# Substitutions in a minibinder against Propeptide PepSY and peptidase M4

The target is Propeptide PepSY and peptidase M4 from *Rhizobium*.

Target sequence: MMIAGSTLTLLLMVAAHSPASADADNRPRHEQDMERQRIRDDVERGVTKSLATLRQIVLARVAGQIVSTKPDREDDRLIYEFRILRDDNRMIEVEVDAASGDILEIENE

Starting binder sequence: DEEEELEFELSEDEIMLYDQFMYMFYKAVKRIADEGGANDPAALRRAFRAFRPIMRSFMREIVRERRRRERERRRQ

Predicted starting complex, target first:
């Protein structure tokens, strides 16, 4: 049995037993789809940096494993809130401006 | 390098989904450790570090399959 097969089975079991995140976006699905499309369009047009680039910027500042990525629009400005699990098990929240890549806030949870 | 290269092959939605799976795994492991009374931070880190490469391998297979289907479509 290849490891890939075992990985898929485990992921399906976890997804099946996990409830939707209580802090997940509770907007109607249509509005969530529109926001995701806007984000994709803005990256394609160069208005914002790609999420891959923004993750690199954040991880260069705060080493660890990103375990949450949450977009938040404030006054038409797209902000990403990353949660990073550090090696000492602290959870660090980092807010990043999607257009500039500027780190706006670093906060312990 | 290998870690960051995969993200550039994923869409924004796929990256967010990947992060959601990593978070659900973290919460599940933490809950089990707390319920067992063995709240060992080092054990949590070890579990998470073991899981991450497995999940990334799965995401890499998704990208590979997507590329294969694109090649077949273009050949037709």
């Amino acid at each position: 049995m290849m490891i890939a097969g075992s990985t898929l089975t485990l992921l399906l079991m976890v997804a099946a037993h996990s409830p939707a995140s209580a802090d997940a976006d509770n907007r109607p699905r249509h509005e969530q789809d529109m926001e995701r499309q806007r984000i994709r369009d803005d990256v394609e047009r160069g208005v914002t940096k790609s999420l891959a680039t923004l993750r690199q910027i954040v991880l260069a500042r705060v080493a660890g494993q990103i375990v949450s990525t949450k977009p938040d629009r404030e006054d038409d400005r797209l902000i990403y809130e990353f949660r990073i699990l550090r090696d000492d098990n602290r959870m660090i929240e980092v807010e990043v401006d999607a257009a500039s890549g500027d780190i706006l806030e670093i906060e312990n949870e | 390098d290998e870690e960051e290269e995969l993200e550039f092959e994923l869409s924004e939605d796929e990256i967010m989904l990947y992060d959601q799976f990593m978070y659900m795994f973290y919460k599940a492991v933490k809950r089990i450790a707390d319920e067992g009374g063995a709240n060992d931070p080092a054990a949590l880190r070890r579990a998470f570090r073991a899981f991450r490469p497995i999940m990334r391998s799965f995401m890499r297979e998704i990208v590979r399959e997507r590329r294969r289907r694109e090649r077949e479509r273009r050949r037709q």

All structures and effects reported here are computed, not measured.

## M24V

Binder M24, in helix 2, only grazes target V14. The M24V variant has a predicted affinity about level with the template, the best design so far, which remains the starting sequence. Valine grazes the same residue, suggesting that little depends on this side chain.

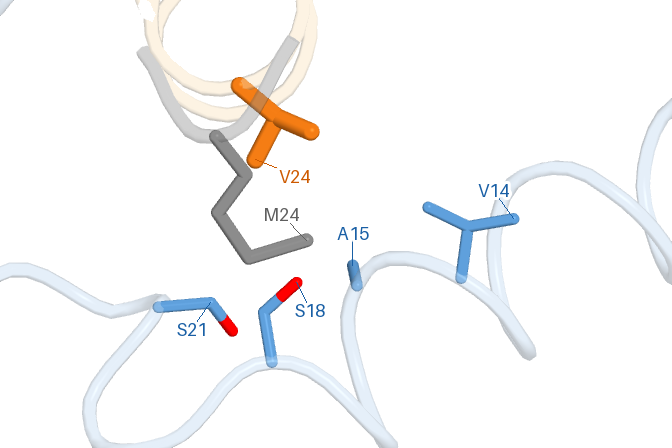
M24V near target V14 and A15, with the old side chain gray, the new one orange and target residues blue. Throughout, dashed lines are the polar contacts of just the one model drawn; the text counts only contacts that most of the models share.

## F8A

Binder F8, in helix 1, rests against target A52 and Q56. Under F8A, predicted affinity goes up, and this variant becomes the template. Alanine makes no lasting contact, while binder D19 gains packing against target V67 and loses some against T69. Removing the ring may let the neighboring helix settle differently.

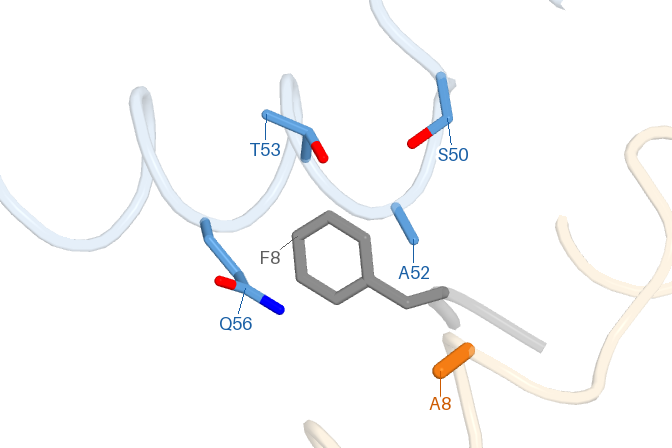
F8A beside target A52 and Q56.

## E7L, D19E and R52P

Binder E7 and D19 both form salt bridges with target R55, and D19 also hydrogen-bonds to T69. In helix 3, binder R52 hydrogen-bonds to target Q65. The predicted effect of the three substitutions is strongly unfavorable, and the template stays.

The binder shifts. Its L7 touches target R55 without pairing charges, E19 keeps its salt bridge but loses the bond to the T69 backbone, and P52 hardly reaches Q65. Proline may also distort the helix, though no substitution is isolated.

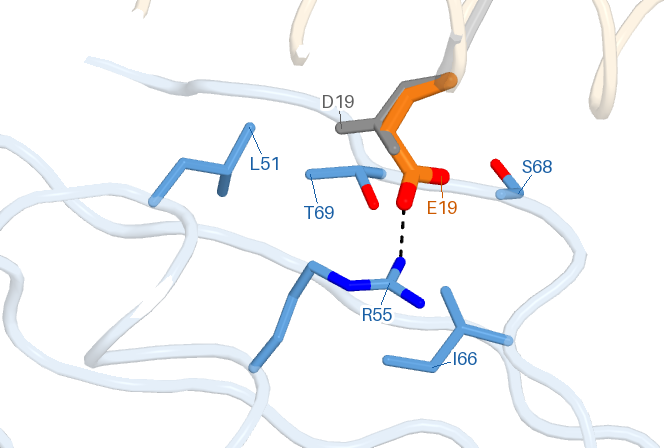
D19E among target R55, S68 and T69, with the old binder laid onto the new pose.

## E12A, D19W and Y26I

In binder helix 2, E12 touches target I39 and L51, D19 links R55 and T69, and Y26 lies against L85 and M91. This mutant should bind far less avidly than the template, by prediction, and is dropped. It cannot be placed reliably on the target. Tryptophan cannot reproduce aspartate's charge pairing, but the other substitutions may also contribute.

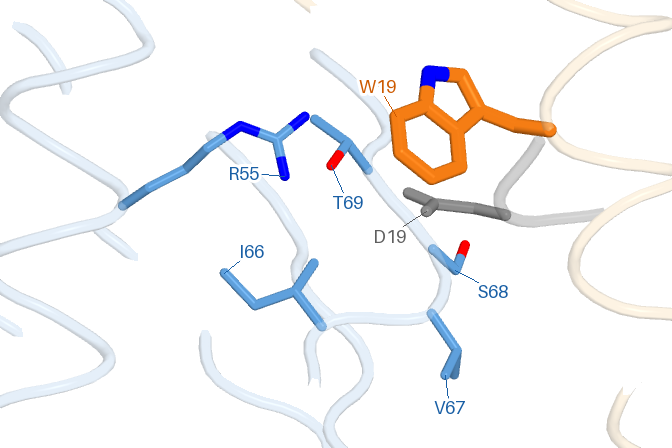
D19W with target R55, V67 and T69.

## F21G

Binder F21, in helix 2, has no persistent target contact. Taken alone, F21G is predicted to bind far less tightly, so the template stands. Glycine makes no contact either, and binder D19 loses its packing against target V67. The contacts explain little; glycine may destabilize the helix or deprive the binder of internal packing.

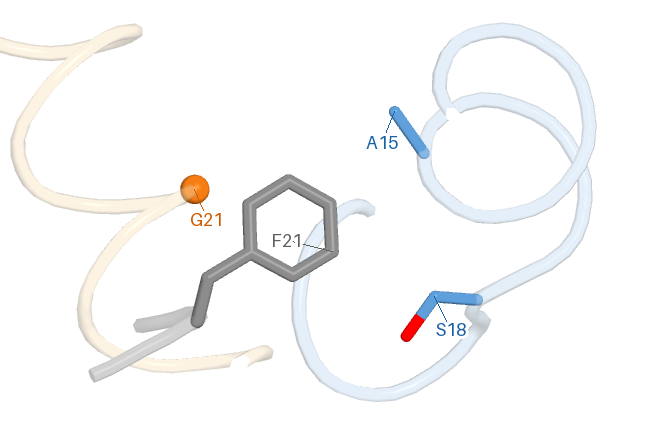
F21G near target A15 and S18.

## D13Q, R52Y and R69V

Binder D13 forms a salt bridge with target R36, binder R52 bonds to Q65, and binder R69 makes no regular contact. Predicted affinity for this variant is greatly decreased, and it is discarded. No dependable binding arrangement emerges. Losing the acid opposite target R36 is one possible cause, inseparable here from the others.

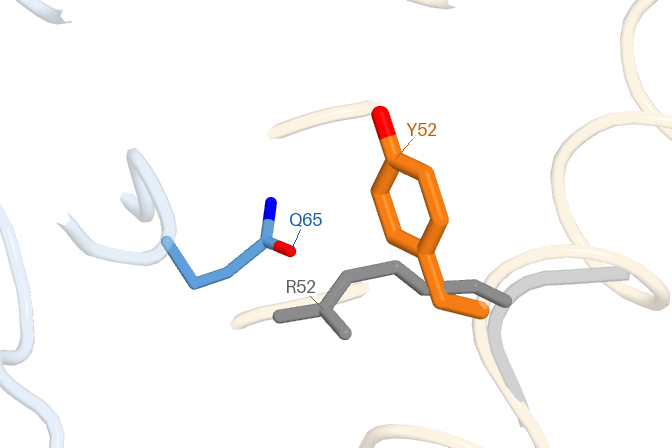
R52Y near target Q65, with the variant laid onto the earlier design's pose.

## E4A, E12P and I15F

Binder E4 hydrogen-bonds to target Q56, E12 touches I39 and L51, and I15 sits against L51 and R55. Under these substitutions, predicted affinity falls steeply, and the template is kept. The binder's placement becomes uncertain. Proline could disturb helix 2 and phenylalanine could crowd target L51, but neither is tested alone.

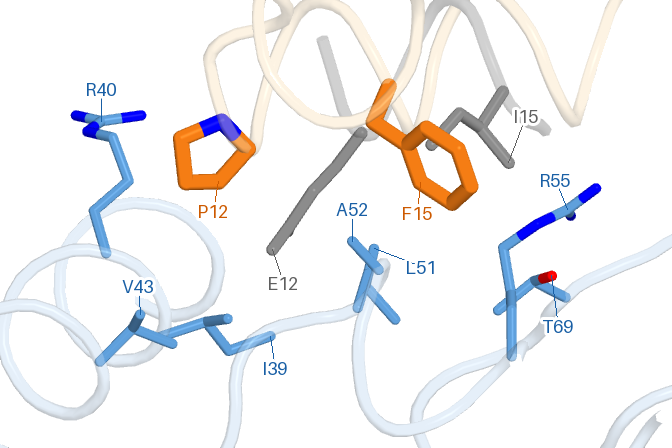
I15F and E12P near target I39, L51 and R55.

## A8L

Binder A8, in helix 1, does not consistently touch the target. The computed effect of A8L is strongly unfavorable, so alanine stays. Leucine adds no stable contact, and binder D19 loses its packing against target V67. Both phenylalanine and leucine fare worse than alanine, suggesting that this position suits a small residue.

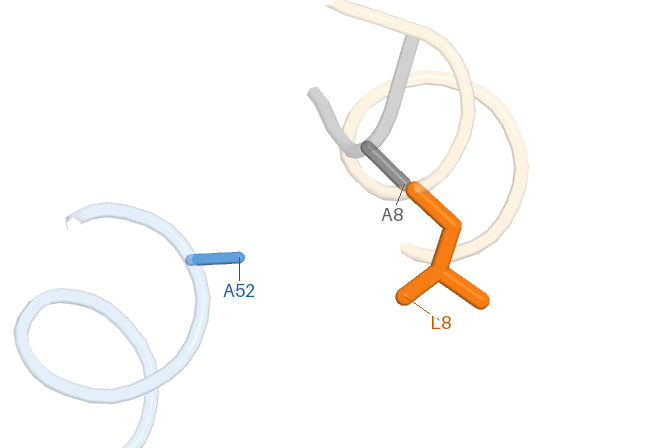
A8L beside target A52.

## Q20K, M22K and R45Q

Binder Q20 bonds to the backbone of target A20, M22 rests on Q65, and R45 bonds to the backbone of D87. This mutant is expected to bind more avidly and becomes the template.

Binder K20 only brushes target V67. Binder K22 bonds to the backbone of target I66, despite lying near the like charge of R55, and binder Q45 bonds to target N89 and the R86 backbone. These new hydrogen bonds plausibly help, although credit belongs to the set.

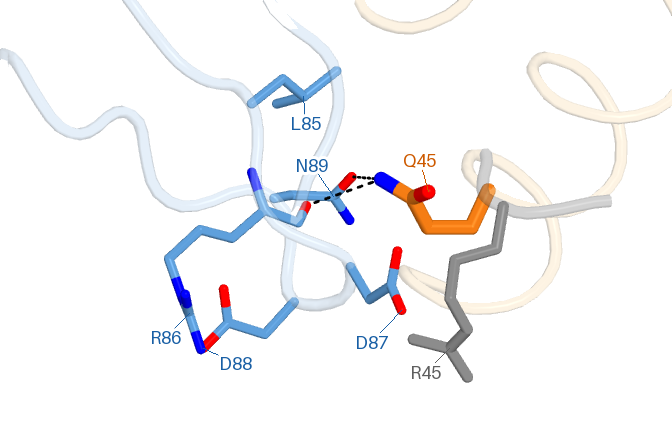
R45Q among target R86, D87 and N89.

## M24D

Binder M24 has no sustained target contact in this template. Taken alone, M24D is predicted to bind about as tightly and is not adopted. The pose moves, but aspartate also stays clear of the target. As with valine, the position appears tolerant.

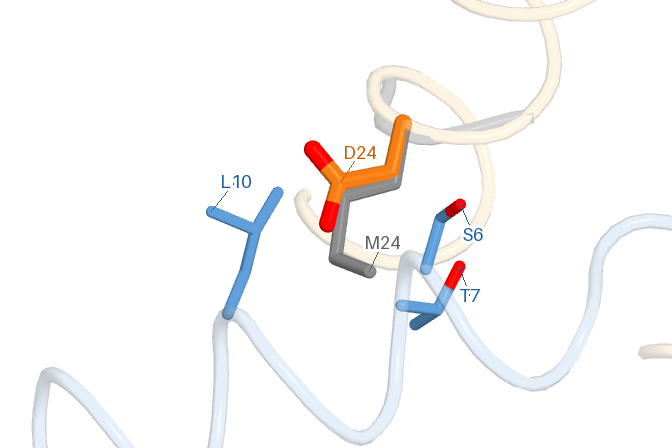
M24D near target S6, T7 and L10, with the old binder laid onto the new pose.

## L44K

Binder L44, in helix 3, leans on target N89. The L44K variant has decreased predicted affinity, so leucine is retained. Lysine scarcely reaches N89, although binder F48 gains contact with target L85. A flexible, charged side chain may fit this spot less well than a compact nonpolar one.

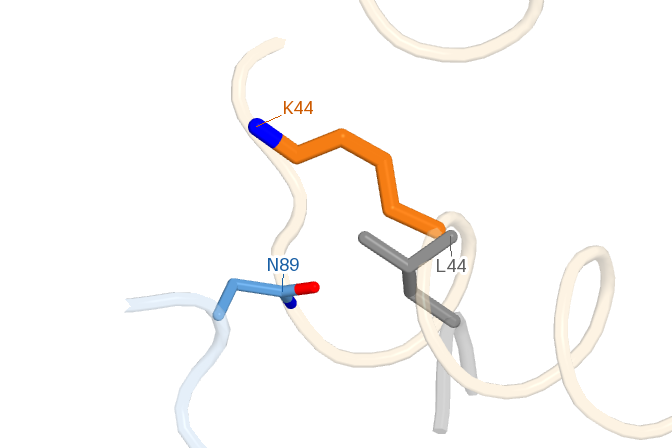
L44K beside target N89.

## I15N, Y23M and L44Y

Binder I15 contacts target L51 and R55, Y23 covers V67 and M91, and L44 meets N89. Under these substitutions, predicted affinity goes down, and the template is unchanged.

Binder M23 preserves the tyrosine's contacts and Y44 adds target L85, but N15 leaves L51 and only skims R55. Losing nonpolar cover over target L51 is a plausible, unisolated cause.

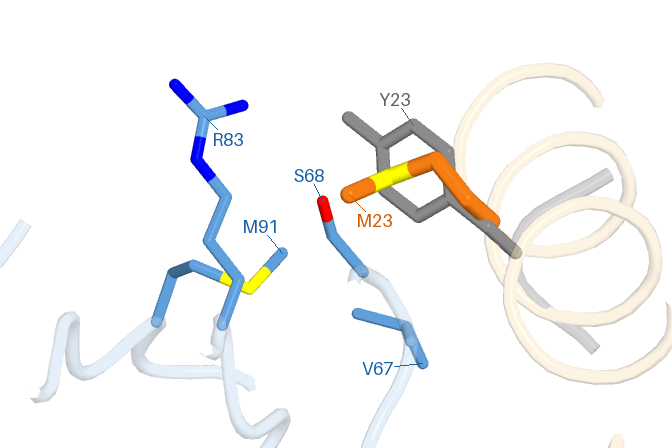
Y23M against target V67 and M91.

## E12D, M16Q and D19L

Binder E12 touches target L51, M16 lies over T69 and P71, and D19 retains its links to R55 and T69. The predicted effect of this trio is unfavorable, and it is set aside.

In a shifted pose, binder D12 bonds to the backbone of target L51 and A52, while Q16 moves to L51. Binder L19 touches target I66 and T69 but offers neither a salt bridge nor a side-chain hydrogen bond. The new bonds apparently fail to offset the losses.

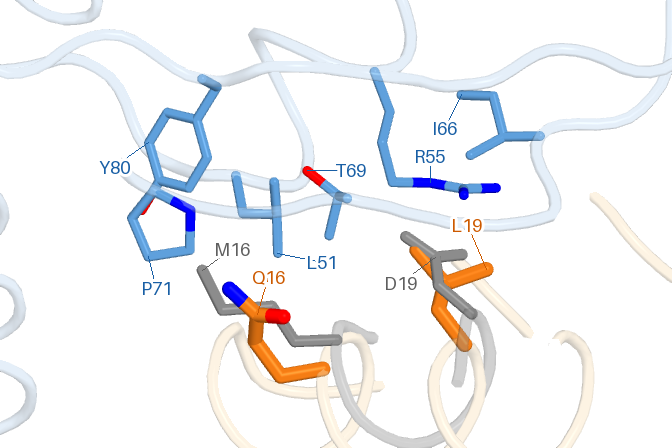
D19L and M16Q near target R55, T69 and P71, with the old binder laid onto the new pose.

## R52I

Binder R52 both touches and hydrogen-bonds to target Q65. The R52I mutant should bind more avidly, according to the prediction, and becomes the template. Isoleucine keeps the packing, while binder K22 now bonds to target Q65 and binder Y26 to N89. Removing the arginine may free Q65 for the lysine.

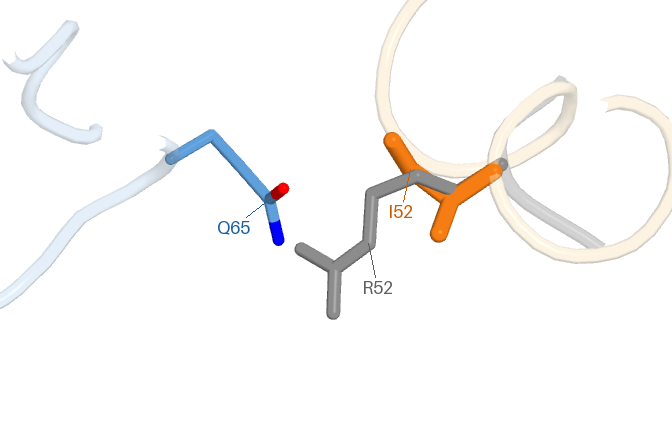
R52I beside target Q65, with the old binder laid onto the new pose.

## E3Q

Binder E3, in helix 1, makes only glancing contact with target Q65. Taken alone, E3Q is predicted to bind less tightly, so glutamate stays. Glutamine has no regular contact, and binder R49 gains a salt bridge with target D87. These contacts do not explain the decline.

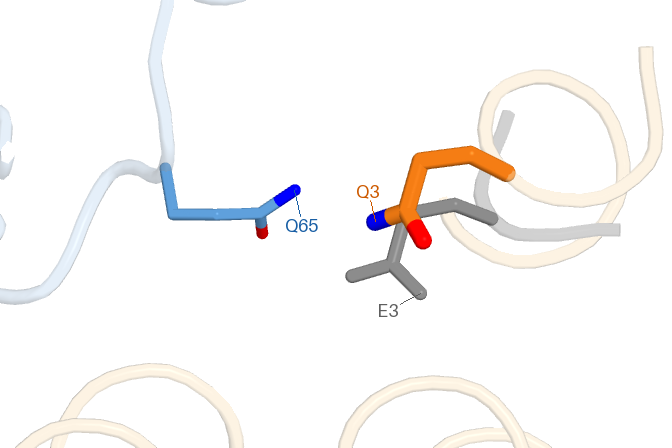
E3Q near target Q65.

## Y26Q

Binder Y26 lies against target L85 and hydrogen-bonds to N89. The Y26Q variant has greatly decreased predicted affinity and is rejected. Glutamine just grazes target L85 and M91, and the pose shifts. Binder K22, Y23 and P41 lose interactions with target Q65, M91 and N89, respectively. The aromatic ring probably seats this end of the interface.

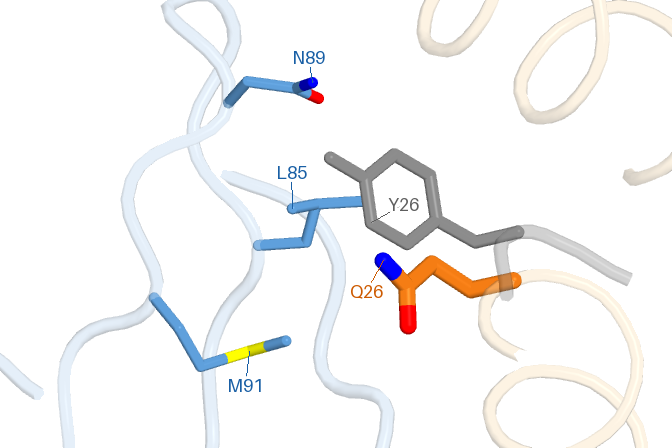
Y26Q among target L85, N89 and M91.

## E5R, I15L and M24D

Binder E5 has no lasting target contact, I15 sits against target L51 and R55, and M24 brushes target L11. Under these substitutions, predicted affinity rises, giving a new template.

The pose shifts, with binder L15 keeping the isoleucine's partners and R5 and D24 making no persistent contact. M24D alone changed little in an earlier template, which hints at the other two, but the contacts do not settle the cause.

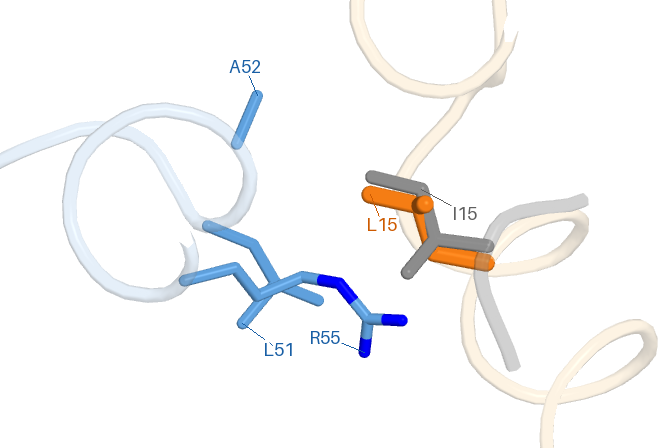
I15L against target L51 and R55.

## F51N

Binder F51, in helix 3, does not reliably touch the target in this template. The predicted effect of F51N is essentially null, and phenylalanine stays. Asparagine also makes no contact, consistent with a position outside the interface.

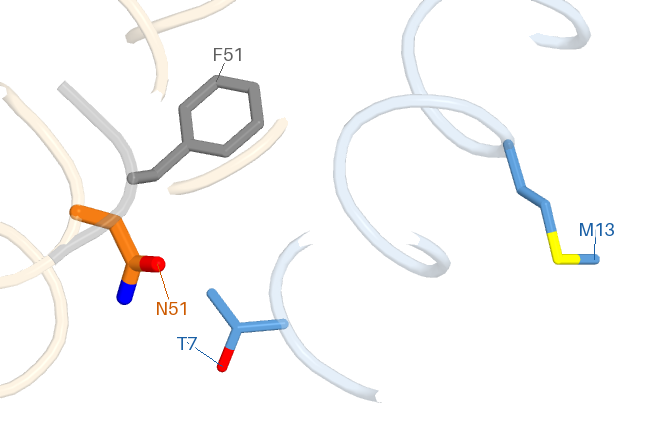
F51N near target T7 and M13.

## The final design

The best design carries E5R, F8A, I15L, Q20K, M22K, M24D, R45Q and R52I. It is predicted to bind far better than the start, with a confidently modelled interface.

Final sequence: DEEERLEAELSEDELMLYDKFKYDFYKAVKRIADEGGANDPAALQRAFRAFIPIMRSFMREIVRERRRRERERRRQ

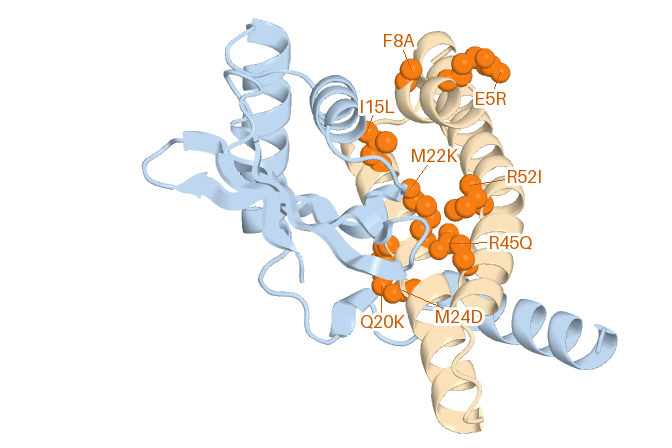
The final complex, with the target pale blue, the binder pale orange and side chains that differ from the start as orange spheres.

## What the target wants

The predictions favor an interface carried mainly by binder helix 2. Acids at binder positions 7, 13 and 19 meet target R55 and R36, with D19 also bonding to T69. Every variant replacing D19 fares worse, though always alongside other substitutions. Nonpolar L15 and M16 cover target L51 and P71, and K22 bonds to target Q65 and the I66 backbone.

Aromatic binder residues Y23, Y26 and F48 cover target V67, M91 and L85, with the clearest evidence for Y26. Binder P41, L44, Q45 and R49 engage target N89 and D87. The predictions also favor alanine at binder position 8 and isoleucine over arginine at 52, while 24 and 51 appear tolerant.

They argue against bulk at binder position 8, glycine at 21, glutamine at 3 or 26, lysine at 44 and, less certainly, proline within the helices.